# Reading a minibinder interface on a nucleotidyltransferase

The target is a nucleotidyltransferase family protein from Coriobacteriia, possibly a single domain of it. The site spans its N-terminus, a nearby helical stretch and a loop farther along the chain. The 90-residue minibinder faces it with a loop and two helices.

Target sequence: MCVDRPFDQCHRVYPTQQRKVRELIDDIARDDAVESIAVFGSSVTERCHRGSDVDVYVEMASDRNPVTEAHDFLFDLWTNYTADGGLKAEIARTGVTVYGKRSDALR

Starting binder: NPPRYEFKSLEEVLDFMELVKGFIDVYLEEAKKGIKDPQIKEDISRHSKMFIEEIDDFLENQAAEMPEEIVEEMKEFREQLIEILELLKQ

A model of the two together, with the target as the first chain:
Amino acid sequence: MCVDRPFDQCHRVYPTQQRKVRELIDDIARDDAVESIAVFGSSVTERCHRGSDVDVYVEMASDRNPVTEAHDFLFDLWTNYTADGGLKAEIARTGVTVYGKRSDALR
Amino acid sequence: NPPRYEFKSLEEVLDFMELVKGFIDVYLEEAKKGIKDPQIKEDISRHSKMFIEEIDDFLENQAAEMPEEIVEEMKEFREQLIEILELLKQ
Repeated sequence: MCVDRPFDQCHRVYPTQQRKVRELIDDIARDDAVESIAVFGSSVTERCHRGSDVDVYVEMASDRNPVTEAHDFLFDLWTNYTADGGLKAEIARTGVTVYGKRSDALR
Repeated sequence: NPPRYEFKSLEEVLDFMELVKGFIDVYLEEAKKGIKDPQIKEDISRHSKMFIEEIDDFLENQAAEMPEEIVEEMKEFREQLIEILELLKQ
């Protein structure tokens, strides 16, 4: 259902953003402390356009930021340790989980 | 005043067109076969409308500065996106 390399719920992300999100998943998920990645903000709304930033929320197993590389697009990264309660509530309502570590592997 | 995002180069136009073509290649045929999942229908409809808006912005504001082949292909994409929307109404 996705245009290129698929990821969880990719059809909910505007296609101009799907490559950006795929690259972020490939980058961020290399960090073993990453439990899940969600996209929120414009990339999952009608307000998105091809130049929109990507807003990501990363659930971390420990209180630190994930390791990230530089990319040719703008993105903002929040974690369960850096996002306040208001933002977490917004993400819970409107966010799209695009990566989750398999629960069998976590046990 | 609301900011307008313009294509900054021919390369950006070509990159966008490749994405639109890939989307059409997948979803035009799926729409002709009949998409059953209501969530997928809604997502594809939304994305088709968003692509049309970006194409309309290009045609109104930047097409005069672009090769004729590019402009004609964008118009063709627009027609195909409208076809997807019409099929999804069924």

Every structure and binding outcome here is computed, and none is measured. Each candidate carries one binder mutation and is compared with the current lead, initially the starting binder.

## Helix 2 and the N-terminal loop

Is there any binding penalty from Arg46Tyr?

Prediction: Yes, a large one. Binder Arg46, in helix 2, rests against target Glu46, and with tyrosine no reliable complex emerges. A flexible, positive side chain probably suits this acidic neighbour better than a rigid ring.

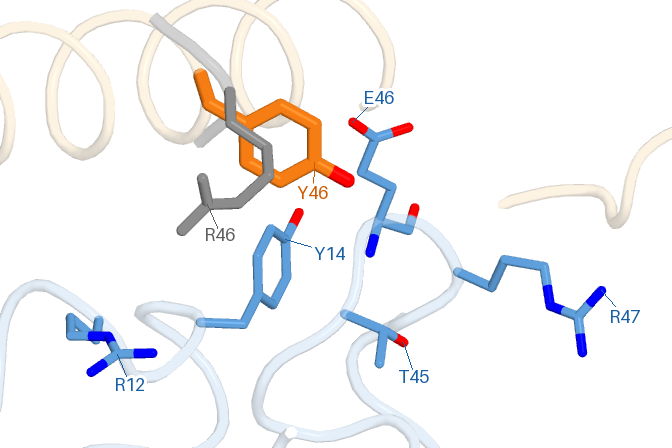
Arg46Tyr near target Arg12, Tyr14 and Glu46, with the old side chain gray, the new one orange and target residues blue. Here and below, any dashes link polar atoms that lie close in one sampled model; the text follows the consensus of the predictions, so the two can differ.

Is Glu6Pro a favourable change for binding?

Prediction: Yes, favourable, and this candidate becomes the lead. Both residues only graze target Arg50, so contacts do not explain the gain. Proline may stiffen the binder's loop in a useful shape.

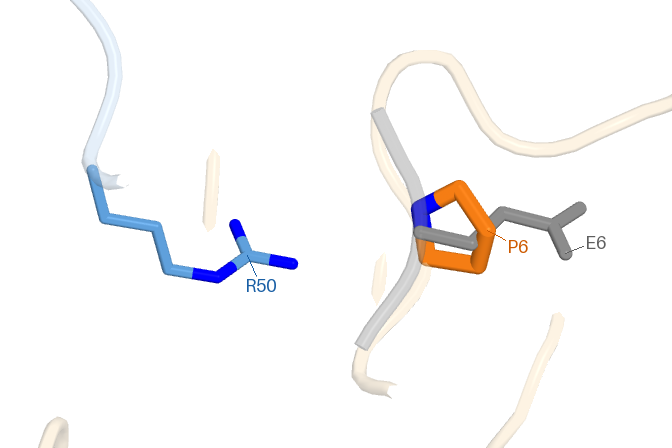
Glu6Pro beside target Arg50.

Does Glu54Gly enhance binding?

Prediction: No, it greatly reduces binding. From helix 2, Glu54 hydrogen-bonds to target Tyr14, touches His49 and forms a salt bridge with Arg50. Glycine has no side chain to do this, and the modelled placement becomes uncertain.

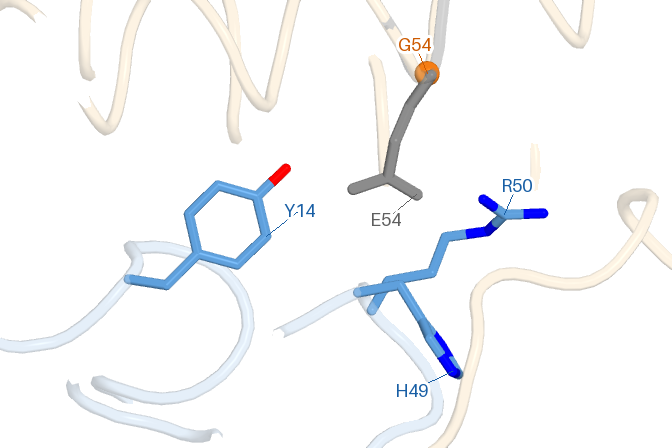
Glu54Gly laid onto the earlier pose, with target Tyr14, His49 and Arg50.

## Helix 1 and the loop at position 5

Does Val26Ile carry a binding penalty?

Prediction: None, and no bonus either. In helix 1, valine skims target Met1, while the larger isoleucine settles against it. Extra contact with a possibly mobile chain end seems to count for little. The lead keeps valine.

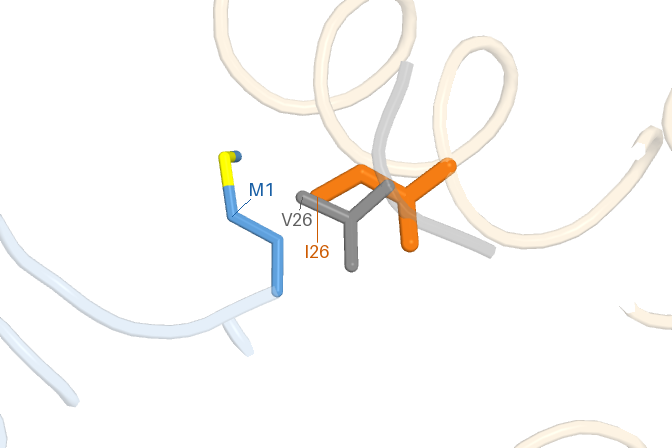
Val26Ile beside target Met1.

Is Tyr5Thr favourable for binding?

Prediction: No, strongly unfavourable. The loop's Tyr5 lies against target His49, Arg50 and Gly51, and its backbone hydrogen-bonds to Arg50. Threonine keeps only that bond, although the lost packing need not be the cause of the drop.

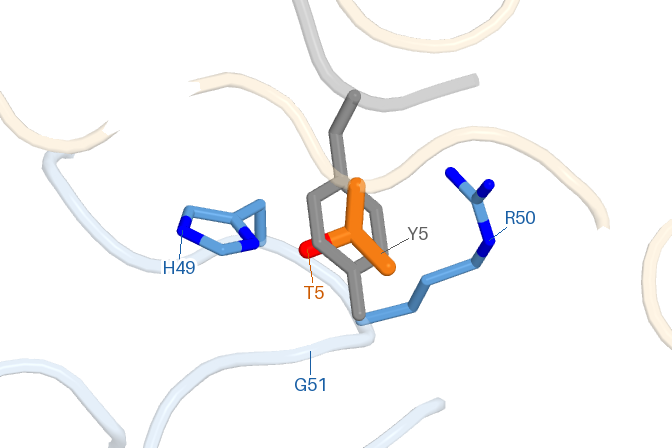
Tyr5Thr with target His49, Arg50 and Gly51.

Does the Leu19Ile candidate bind better?

Prediction: Yes, and it becomes the lead, retaining Pro6. Leucine in helix 1 touches target Thr16, whereas isoleucine also reaches Pro15. Branching closer to the backbone appears to fit this small, largely nonpolar surface.

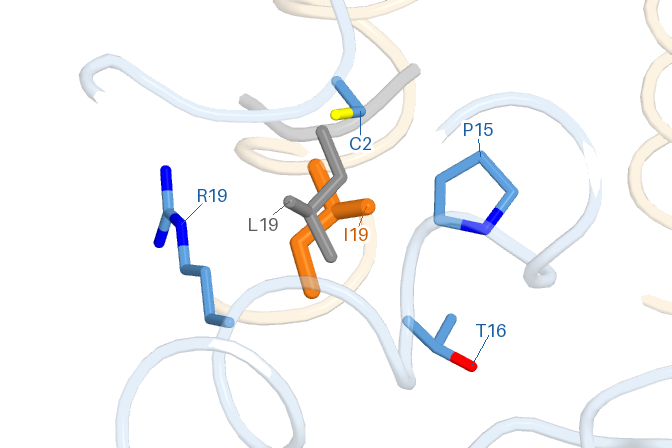
Leu19Ile near target Pro15 and Thr16.

Is there a binding cost to Tyr5Phe?

Prediction: None, but no gain, so Tyr5 stays. Phenylalanine keeps the His49 contact and the backbone bond but stops packing against target Arg50 and Gly51. Meanwhile, binder His47 picks up target Arg12. The tyrosine hydroxyl looks dispensable.

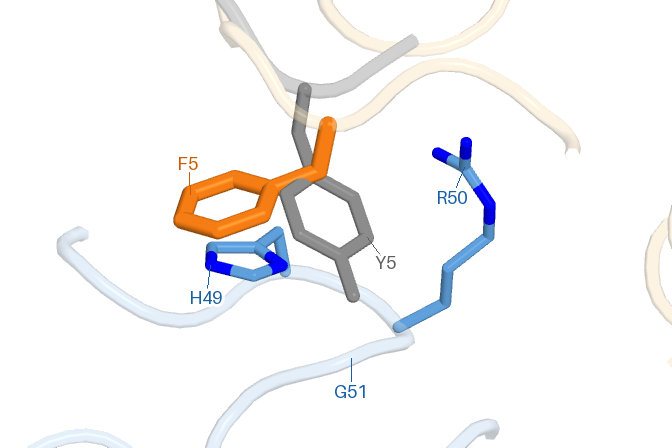
Tyr5Phe with target His49, Arg50 and Gly51.

Is Tyr5Gly a favourable change?

Prediction: It is about neutral, and the lead stands. Like threonine, glycine retains only the backbone bond to target Arg50. Here, however, binder Asn1 touches target Ser42 and hydrogen-bonds to Ser52 and the Arg47 backbone, which may compensate. A ring is therefore not essential, and threonine's branching may instead hinder the loop.

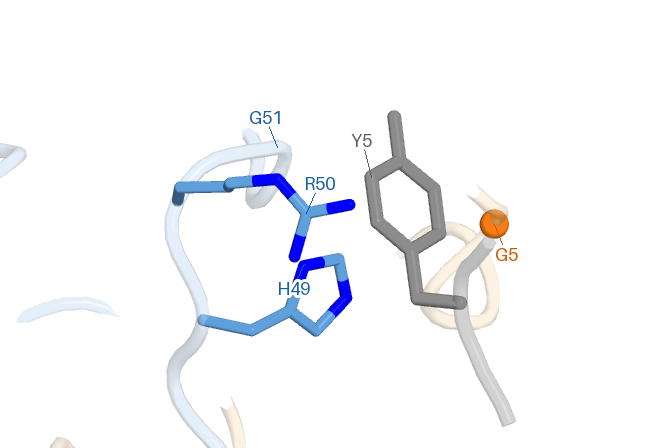
Tyr5Gly with target His49, Arg50 and Gly51.

## Around target Arg50 and Pro15

Does Phe7Asp improve binding?

Prediction: No, it reduces binding. The loop's Phe7 leans on target Arg50, but aspartate finds no lasting contact despite its complementary charge. Binder Tyr5 loses its hold on Arg50 and Gly51, while Pro6 meets His49 and Lys8 and Glu12 meet Arg50. The ring probably helps position the whole loop.

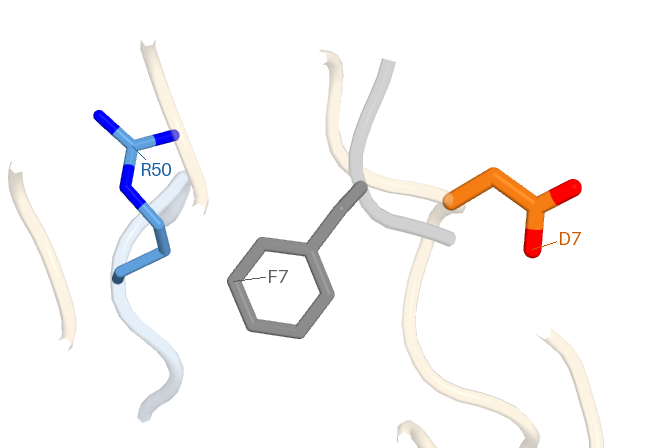
Phe7Asp near target Arg50.

Any binding penalty from Ile19Phe?

Prediction: Yes, a penalty. Phenylalanine keeps target Pro15 and Thr16 and adds Cys2 and Arg19. Binder His47 gains target Arg12, but Val26 loses Met1. The bulky ring may shift helix 1, so touching more residues need not mean a better fit.

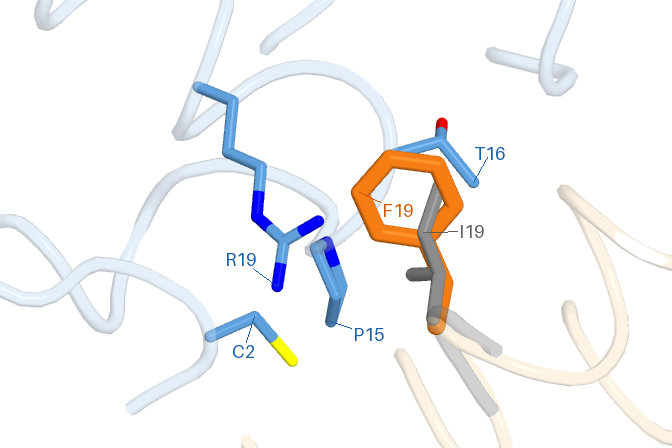
Ile19Phe among target Cys2, Pro15, Thr16 and Arg19.

## Helix 2 at target Tyr14

Does Phe51Arg favour binding?

Prediction: No, it is highly unfavourable. Binder Phe51 covers target Tyr14 and Pro15, and arginine leaves the complex without a dependable arrangement. Burying a charge against these rings is probably costly.

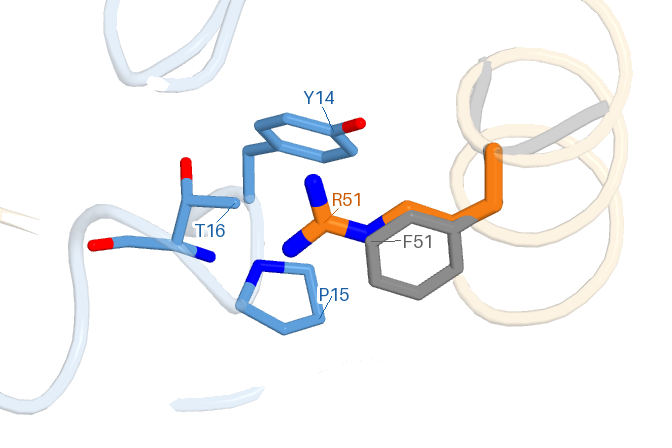
Phe51Arg laid onto the earlier pose, with target Tyr14, Pro15 and Thr16.

Does Phe51Trp enhance binding?

Prediction: No, binding falls sharply. Tryptophan is aromatic too, yet no convincing complex forms. The space beside target Tyr14 and Pro15 seems to select for size and shape as well as nonpolar character.

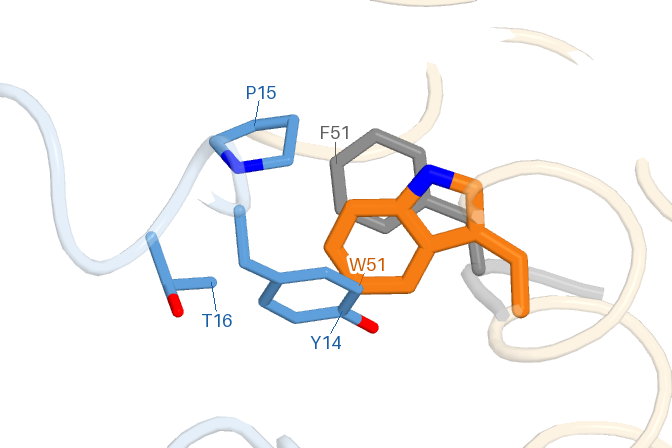
Phe51Trp near target Tyr14, Pro15 and Thr16.

Does Glu54His bring a binding penalty?

Prediction: Yes, a severe one. Glutamate engages target Tyr14, His49 and both the backbone and charge of Arg50. Histidine can hydrogen-bond but cannot supply that salt bridge, and, as with glycine, docking becomes unreliable. The carboxylate appears central.

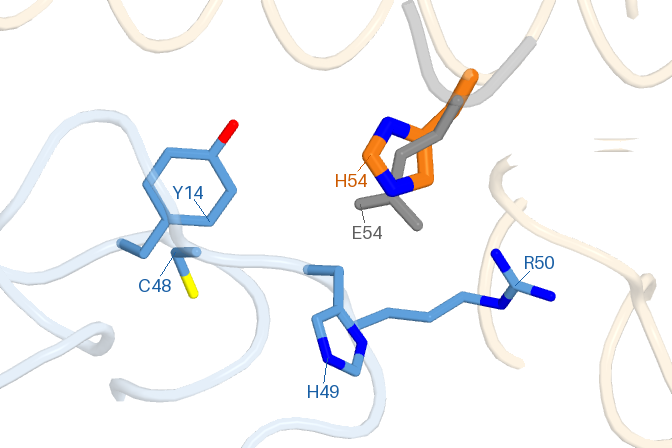
Glu54His with target Tyr14, His49 and Arg50.

## The phenylalanines facing target Arg50

Is Phe16Ile favourable for binding?

Prediction: It is neither favourable nor harmful, and the lead keeps Phe16. This helix 1 ring contacts target Thr16 and Arg50, whereas isoleucine merely brushes Thr16. Those contacts apparently contribute little.

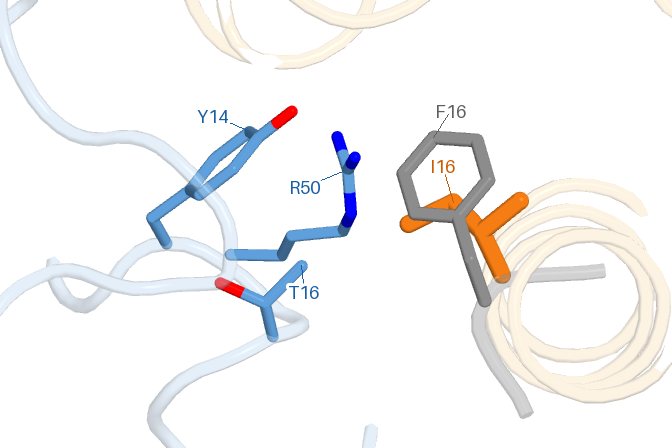
Phe16Ile near target Thr16 and Arg50.

Does Phe7Val strengthen binding?

Prediction: No, it weakens binding greatly. Valine loses the contact with target Arg50, and binder Tyr5 again lets go of Arg50 and Gly51. New salt bridges from binder Glu12 and Asp15 to Arg50 do not make up the loss. Together with aspartate, this suggests that position 7 needs the ring's reach or flat face.

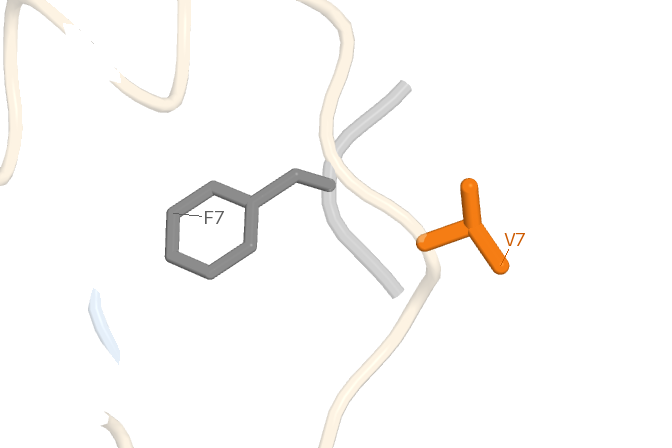
Phe7Val with the old binder laid onto the new pose and no target residue close enough to be drawn.

## The middle of helix 2

Is there a binding penalty from His47Arg?

Prediction: Yes, a heavy one. Binder His47 nestles against target Val13, Tyr14 and Pro15, and arginine yields no trustworthy placement. Its length and charge probably suit this close fit poorly, especially with target Arg12 nearby.

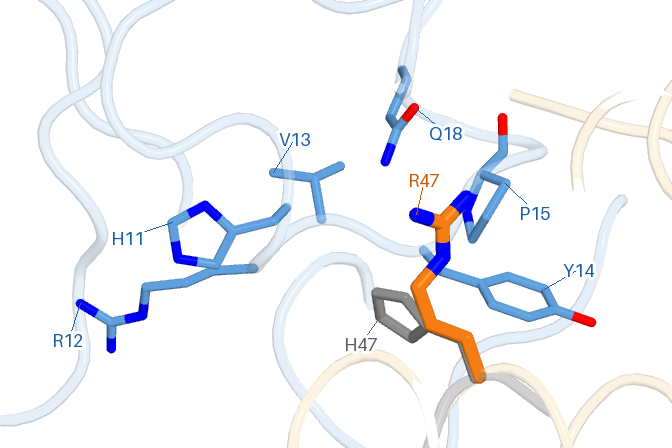
His47Arg laid onto the earlier pose, with target Arg12, Val13, Tyr14 and Pro15.

Is Met50Leu a favourable change?

Prediction: Yes, favourable, and it becomes the lead. Both side chains touch target Tyr14, Glu46 and Cys48, but their neighbours change. Binder Arg46 now reaches target Thr45 and hydrogen-bonds to the Arg12 backbone, while His47 bonds to the His11 backbone. The more compact leucine may let helix 2 sit more snugly.

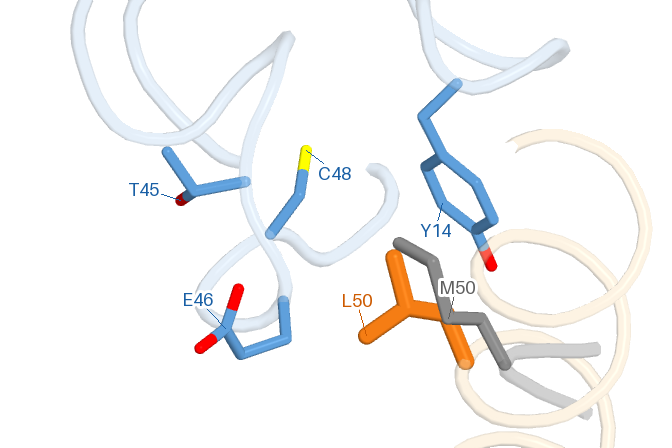
Met50Leu among target Tyr14, Thr45, Glu46 and Cys48.

## What the target wants

The best design carries Glu6Pro + Leu19Ile + Met50Leu. It has a confidently modelled interface and is predicted to bind far better than the starting binder.

Final binder: NPPRYPFKSLEEVLDFMEIVKGFIDVYLEEAKKGIKDPQIKEDISRHSKLFIEEIDDFLENQAAEMPEEIVEEMKEFREQLIEILELLKQ

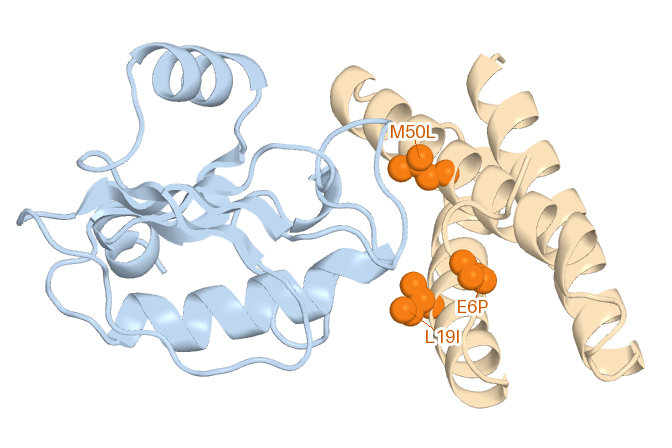
The final complex, with the target pale blue, the binder pale orange and side chains that differ from the start as orange spheres.

The predictions favour an interface carried by binder helix 2: arginine at 46 beside target Glu46, histidine at 47 along Val13 to Pro15, leucine at 50 and phenylalanine at 51 against Tyr14, and glutamate at 54 linking Tyr14 and Arg50. In the binder's loop they favour proline at 6 and phenylalanine at 7, with the backbone bonded to target Arg50. In helix 1, isoleucine at 19 suits target Pro15 and Thr16.

Binder positions 16 and 26 tolerate isoleucine, and position 5 accepts phenylalanine or glycine but not threonine. The predictions argue against larger rings at 19 and 51, tyrosine at 46, arginine at 47 or 51, and giving up either the ring at 7 or the acid at 54.